# Side-chain replacements in a minibinder against an oxidoreductase domain

An arginine projects from a helix of the target, an NADP-dependent oxidoreductase domain-containing protein from the FCB group of bacteria. Beside it lie leucines, an alanine and a cysteine, with a short strand and loops completing the site. All structures and binding effects described here were computed, and none was measured experimentally.

Target sequence: MKYRTLGQTGLRVSEIGLGAFPISGMQERSDRESFGWTGTEDAESIALIHRCEALGVNLIDTAEGYVDGHSEVLTGRALEGRRSRWVVATKVQPNLGIAEDEMNIGALRDRLHQACHDSLERIKTDYIDVYQLHAIPYDWAMETVMEVLEKLKQDGKIRWYFDQ

Starting minibinder, 77 residues: GSQSMELSLNDEEFKEFLELIAELLSDPEYAKVPFSMRLKNGKLVVEASLPEDEEDEEDAMDEFMDAIEEFDKEVNS

This is the structural model for those sequences.
């Protein structure tokens, strides 16, 4: 298996990852499902992840919304006792579940903290290696989003973050 | 459209398959193709699927799946 440095993170990742995340670019295909959950038993998905691990794959790319959170839950089950062998990337939609007339700095901040907490709980881990952010359609929101992401990084909950 | 294949690969063949996939996905043309793998009854199921309104990407999907089909023929010859 060939390995590459993931962007400017210093993380060494396998040339192929599990999920829609292409090795050649972090922002490419980040919202696509490339790891098949359709019609698959959880035990078979875990077996595939372990088989890939044995061959030197160490990148798994998931998202909070994939299969209503089940993708992250399954990632956590597969990586139990193996977490340090894997670079785990997941994704957040910052404004998801917030009505446009209820959108404000406080709601956005609370959403981001809660979203990260819930992803950590589903994956059963203390940290996410790469946290990817969908663009927010509000110019005023980006400063708040970056502030929260820096706080999450300082607290050790995420190691790196990227926007689309 | 979508295409799928079932492959029966031993560990060495699965390693060669992953190397093929890595090579294909390194090409920006093929990196556009949504691709998934799963196990079903011990067989590897490979699927590519495009929304109907992405006709320009169907040639890339066909070429991607043809490369996998050629690989499967090689390991079963």
């Amino acid at each position: 298996m060939k390995y590459r440095t993931l962007g400017q993170t210093g993380l060494r990742v396998s040339e192929i990852g599990l999920g829609a995340f292409p090795i050649s670019g972090m922002q490419e295909r980040s919202d696509r499902e490339s790891f098949g959950w359709t019609g698959t038993e959880d035990a078979e998905s875990i077996a595939l992840i372990h088989r890939c691990e044995a061959l030197g794959v160490n990148l798994i790319d998931t998202a909070e919304g994939y299969v209503d959170g089940h993708s992250e839950v399954l990632t956590g089950r597969a990586l139990e006792g193996r977490r340090s062998r894997w670079v785990v990337a997941t994704k957040v939609q910052p404004n998801l579940g917030i009505a446009e007339d209820e959108m404000n700095i406080g709601a956005l901040r609370d959403r981001l903290h809660q979203a990260c907490h819930d992803s950590l709980e589903r994956i059963k881990t203390d940290y996410i290696d790469v946290y990817q952010l969908h663009a927010i359609p509000y110019d005023w929101a980006m400063e708040t989003v970056m502030e929260v992401l820096e706080k999450l990084k300082q607290d050790g909950k995420i190691r790196w973050y990227f926007d689309q | 459209g979508s295409q799928s294949m079932e492959l029966s690969l031993n560990d060495e063949e699965f390693k060669e398959f992953l190397e093929l996939i890595a090579e294909l996905l390194s090409d920006p043309e093929y990196a556009k193709v949504p691709f998934s793998m799963r196990l079903k009854n011990g067989k590897l199921v490979v699927e590519a699927s495009l929304p109907e309104d992405e006709e320009d990407e169907e040639d890339a999907m066909d070429e991607f799946m043809d490369a996998i089909e050629e690989f499967d023929k090689e390991v079963n010859s």

That arginine, target Arg51, formed a salt bridge with binder Asp11 and hydrogen bonds to the backbone of binder Leu9 and Asn10. The binder's first helix laid Phe14 against target Leu48, Arg51, Cys52 and Leu55, while its second strand paired with the backbone of target Gly36. Each candidate carried replacements in the binder and was compared with the template, the best design up to that point.

## 1. Arg38Asn

Arg38Asn was predicted to be neutral and was not kept. The arginine, on the second strand, had only grazed target Gly36, Thr38, Gly39, Thr40 and Leu48, so there was probably little to lose. The candidate could not be placed reliably on the target.

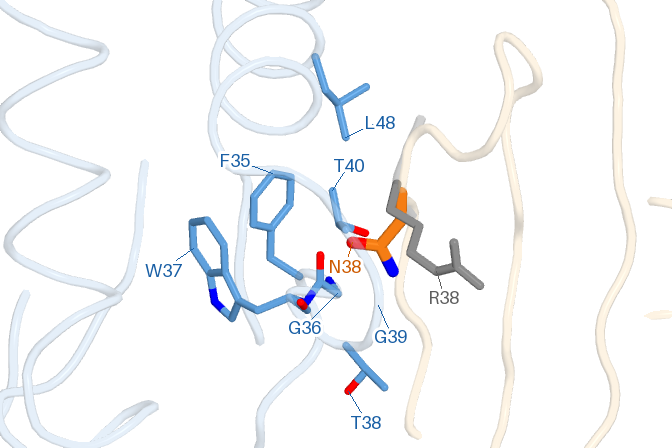
Arg38Asn near target Gly36, Thr38 and Leu48, with the old side chain gray, the new one orange and target residues blue, as in all close-ups. In every panel, a dashed line is a polar contact in that particular model; the text follows the consensus of the predictions, so the two can differ.

## 2. Lys32Arg

Lys32Arg ranked level with the template, which stayed. This loop lysine had bonded to target Arg29 through its backbone, an interaction that a different basic side chain would not obviously improve. The new binding geometry was uncertain.

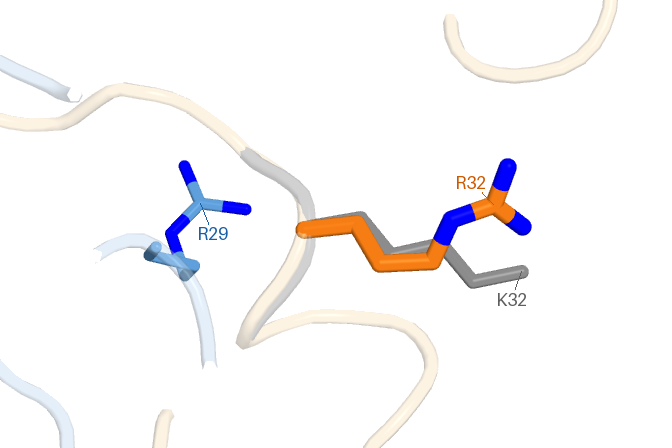
Lys32Arg and target Arg29, overlaid on the template's pose.

## 3. Ala31Lys

Ala31Lys left the binder about as likely to bind, by the model, and was set aside. The loop alanine's backbone hydrogen bond to target Arg29 gave way to glancing contacts with target Gln27 and Glu33. As the binder shifted, its Ala22, Leu25 and Phe35 gained packing, perhaps offsetting the loss.

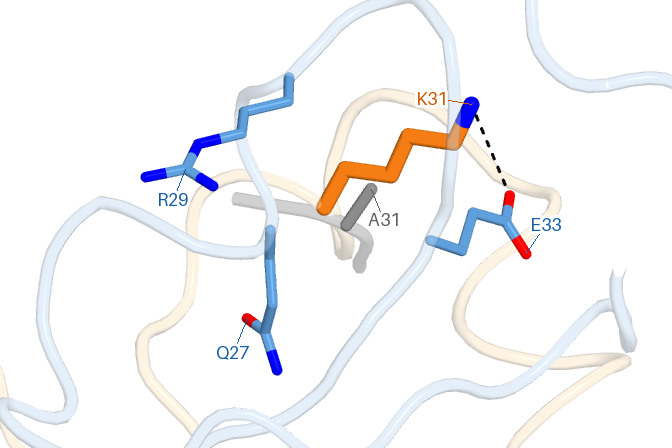
Ala31Lys with target Gln27, Arg29 and Glu33.

## 4. Ala31Glu

Ala31Glu also proved neutral in the prediction and was dropped. A glutamate might have paired with target Arg29, but no dependable pose emerged to show this. Neither charge offered an advantage here.

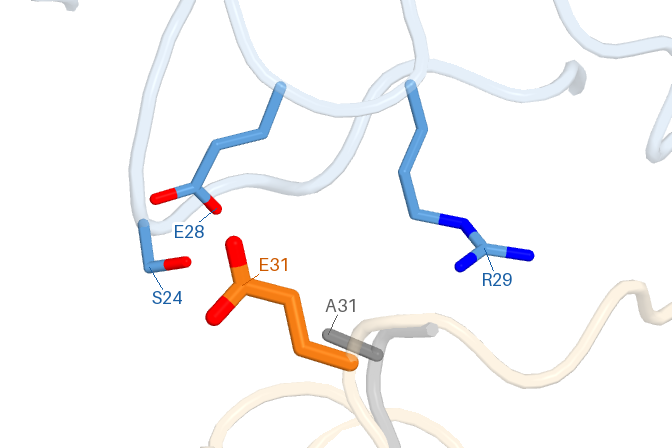
Ala31Glu near target Ser24, Glu28 and Arg29, overlaid on the template's pose.

## 5. Leu9Val

With Leu9Val the ranking hardly moved, and leucine was retained. This loop residue had engaged target Arg51 through its backbone, which valine could in principle also do, although the candidate's placement was too uncertain to tell.

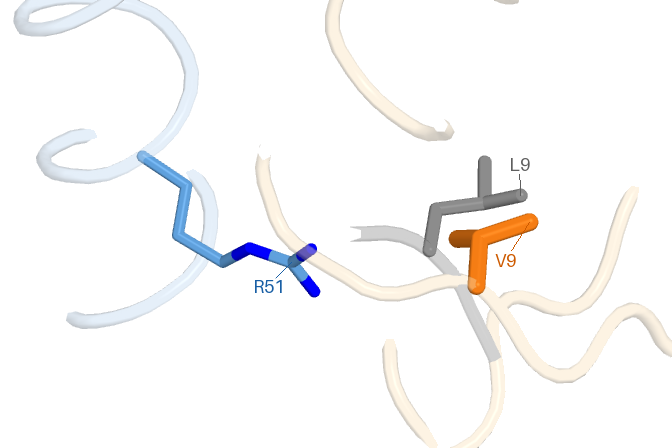
Leu9Val beside target Arg51.

## 6. Ser36Asp

Ser36Asp made no appreciable difference to the ranking and was not adopted. The strand serine had brushed target Phe35 and Gly36. In a shifted pose, aspartate packed against target Phe21 and formed a salt bridge with Arg29, while binder Leu39 reached target Glu44. These additional contacts brought no predicted benefit.

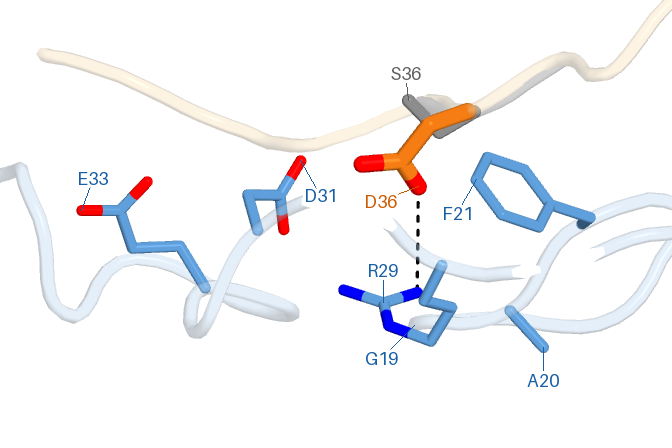
Ser36Asp with target Phe21, Arg29 and their neighbours.

## 7. Phe14Lys + Arg38His

Phe14Lys + Arg38His ranked lower and was rejected. Binder Phe14 had covered the largely nonpolar patch around target Leu48 and Leu55, whereas Arg38 had made only marginal contact. Putting a positive charge on that patch, next to target Arg51, was the likelier cause, but the replacements were not separated and no reliable pose was obtained.

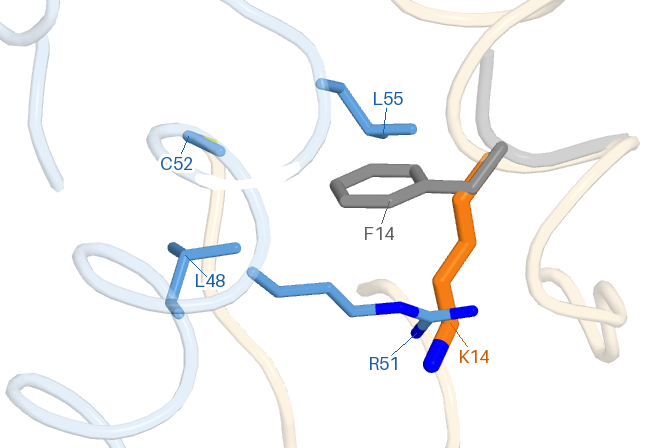
Phe14Lys with target Leu48, Arg51, Cys52 and Leu55, overlaid on the template's pose.

## 8. Lys15Leu

Lys15Leu made the binder far more likely to bind, by the model, and became the template. Both residues packed from the first helix against target Leu55, but leucine presumably suited this hydrophobic partner better because it brought no charge needing solvation. The pose also adjusted, bringing binder Asp11 against target Leu55, binder Phe35 against target Phe21, and binder Arg38 against target Glu44.

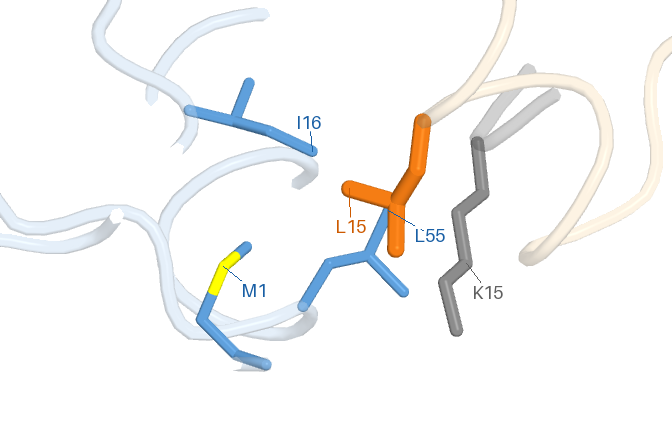
Lys15Leu with target Met1, Ile16 and Leu55.

## 9. Leu39Arg

Leu39Arg was predicted to be strongly deleterious and was discarded. The leucine, on the second strand, had packed against target Ala47, Leu48 and Arg51 and shared a backbone hydrogen bond with Glu44. Arginine yielded no trustworthy pose; its long, charged side chain probably suited this mostly nonpolar surface poorly.

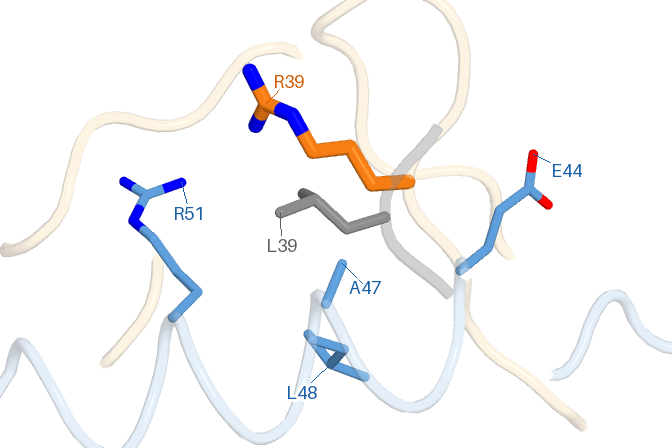
Leu39Arg with target Glu44, Ala47, Leu48 and Arg51, overlaid on the template's pose.

## 10. Asp11Glu

Asp11Glu ranked much lower, so aspartate stayed. From the first helix, aspartate had formed a salt bridge with target Arg51 and packed against Leu55; glutamate only skimmed the arginine. The binder moved, gaining contact through Ala22 but losing packing through Arg38 and Leu39. With the charge unchanged, the extra methylene apparently spoiled the pairing geometry.

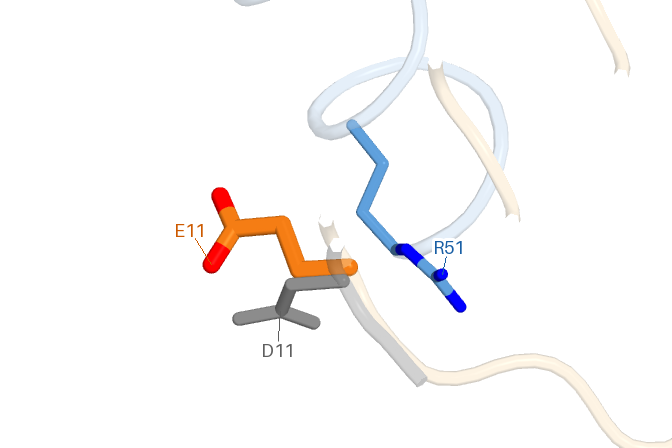
Asp11Glu beside target Arg51.

## 11. Leu39Val

Leu39Val left the binder much less likely to bind, by the model, and was not kept. Valine touched target Glu44 and Leu48 but missed Ala47 and Arg51, and the backbone hydrogen bond disappeared. The packing gained alongside binder Leu15 was also lost as the pose changed. The shorter side chain seemed unable to fill the space.

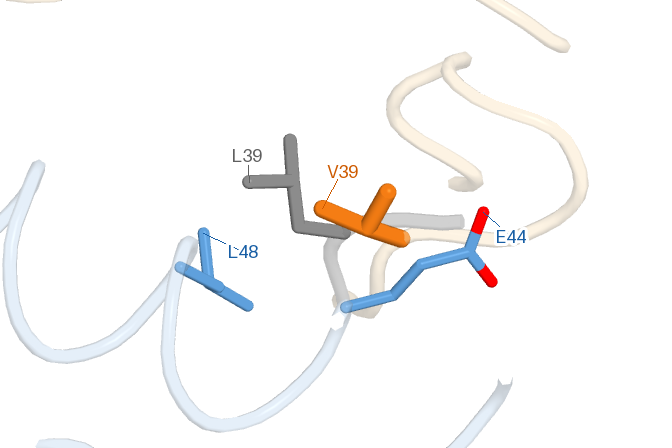
Leu39Val with target Glu44 and Leu48.

## 12. Leu39Phe

A large fall in rank followed Leu39Phe, leaving the template unchanged. The ring still met target Ala47, Leu48 and Arg51, but the binder shifted and the backbone bond to target Glu44 was absent. Taken with valine and arginine, this suggested that leucine's size and shape mattered as well as its hydrophobicity.

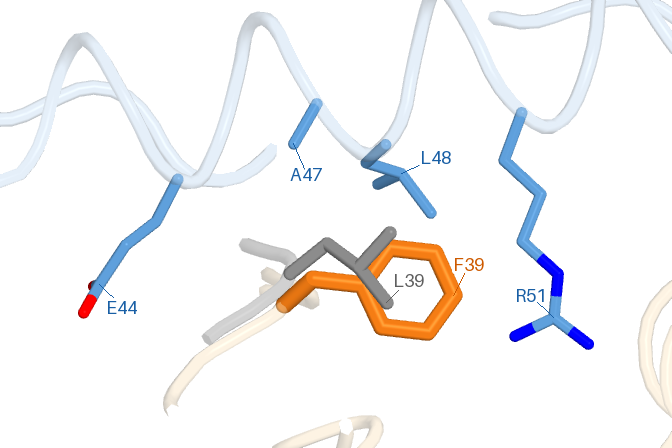
Leu39Phe with target Glu44, Ala47, Leu48 and Arg51.

## 13. Pro34Arg + Asp72Tyr

Pro34Arg + Asp72Tyr was predicted to be beneficial, and both were carried forward. On the second strand, proline had packed against target Trp37, whereas arginine lay against Gln27. Binder position 72, in the second helix, had no persistent target contact in either form. Neither replacement could be credited alone. In the new pose, binder Arg38 and Leu39 lost their interactions with target Glu44, which therefore appeared dispensable.

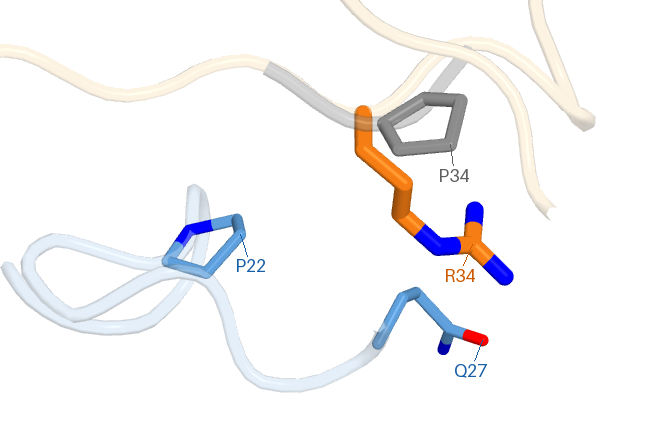
Pro34Arg with target Pro22 and Gln27.

## 14. Leu7Met

Leu7Met ranked higher and became the template. Neither side chain, on the first strand, made lasting contact with the target. The pose shifted, but the contacts did not explain the gain.

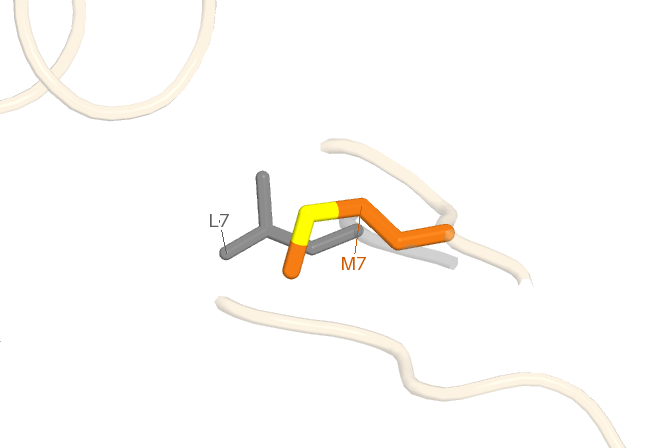
Leu7Met, with no target residue close enough to be drawn.

## 15. Leu9Val + Phe14Asn

For Leu9Val + Phe14Asn, the prediction was strongly deleterious, and the pair was rejected. No credible pose remained. Small, polar asparagine could hardly replace the ring's packing against target Leu48, Arg51, Cys52 and Leu55. Leu9Val alone had been neutral, which pointed toward binder position 14, though that comparison involved an earlier template.

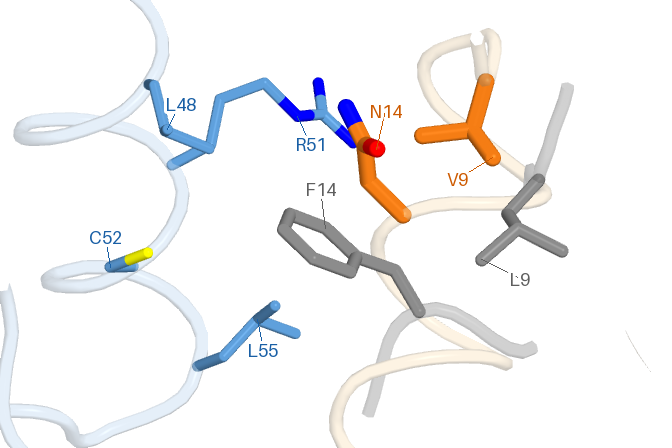
Leu9Val + Phe14Asn with target Leu48, Arg51, Cys52 and Leu55.

## 16. Leu9Arg

Leu9Arg ranked far below the template and was dropped. Its backbone hydrogen bond to target Arg51 survived a shift in pose, so that contact did not explain the decline. Repulsion between the arginines or poorer packing within the binder may have contributed.

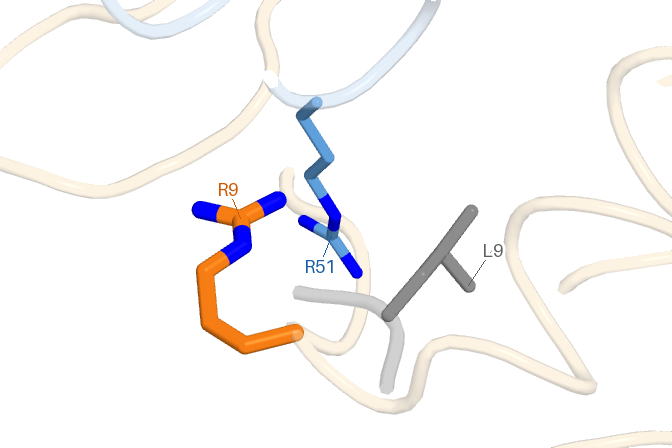
Leu9Arg beside target Arg51.

## 17. Leu25Pro + Lys32Glu

The binder carrying Leu25Pro + Lys32Glu was far less likely to bind, by the model, and was not adopted. Binder Leu25 had packed against target Arg32 and Glu33, whereas proline only grazed Gly25. Binder position 32 had no steady contact before or after. Despite gains elsewhere, the first helix lost packing against target Met1, Leu55 and Ile16 through Leu15, Leu18 and Ile21, respectively. Proline may have distorted that helix, but its effect was not isolated.

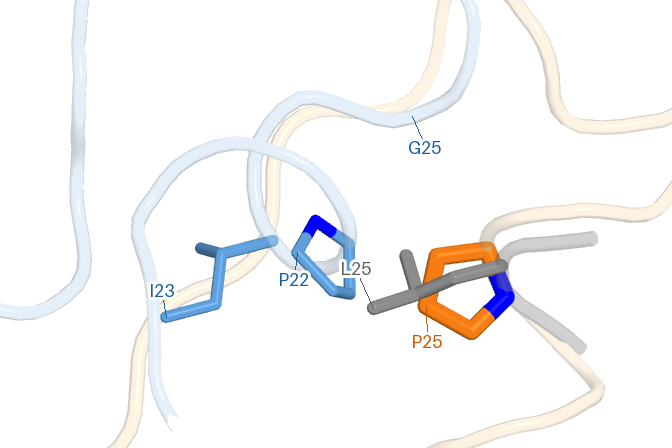
Leu25Pro with target Pro22, Ile23 and Gly25.

## What the target wants from a binder

The best design was candidate 14, combining Leu7Met + Lys15Leu + Pro34Arg + Asp72Tyr. It ranked far above the start, and its interface was predicted with confidence.

Final sequence: GSQSMEMSLNDEEFLEFLELIAELLSDPEYAKVRFSMRLKNGKLVVEASLPEDEEDEEDAMDEFMDAIEEFYKEVNS

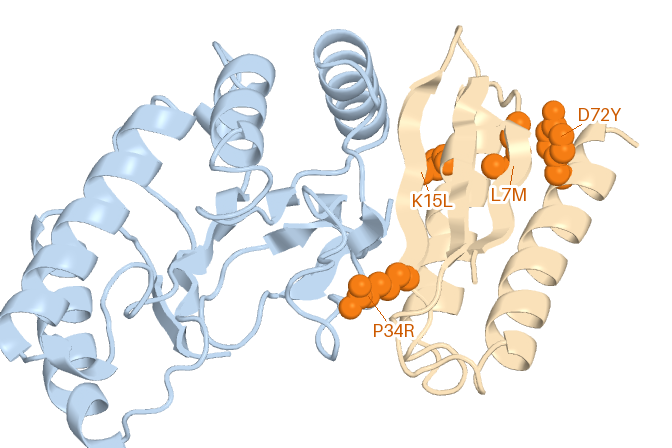
The final complex, with the target pale blue, the binder pale orange and side chains differing from the start as orange spheres.

The predictions favored a hydrophobic face on the binder's first helix. Phe14 covered target Leu48, Arg51, Cys52 and Leu55, while Leu15 and Leu18 met target Met1 and Leu55. Binder Ile21 and Ala22 extended this face to target Ile16. Target Arg51 was best served by the short acidic side chain of binder Asp11, accompanied by a backbone bond from Leu9.

On the binder's second strand, Phe35 and Met37 paired with the backbone of target Gly36, and position 39 favored leucine against target Ala47 and Leu48. Binder Arg34 bonded to the backbone of target Met26, although its benefit was seen only together with Tyr72.

The predictions argued against lysine at binder position 15, glutamate at 11, arginine at 9, and smaller, aromatic or charged residues at 39. On evidence from paired replacements only, they also disfavored polar residues at 14 and proline at 25.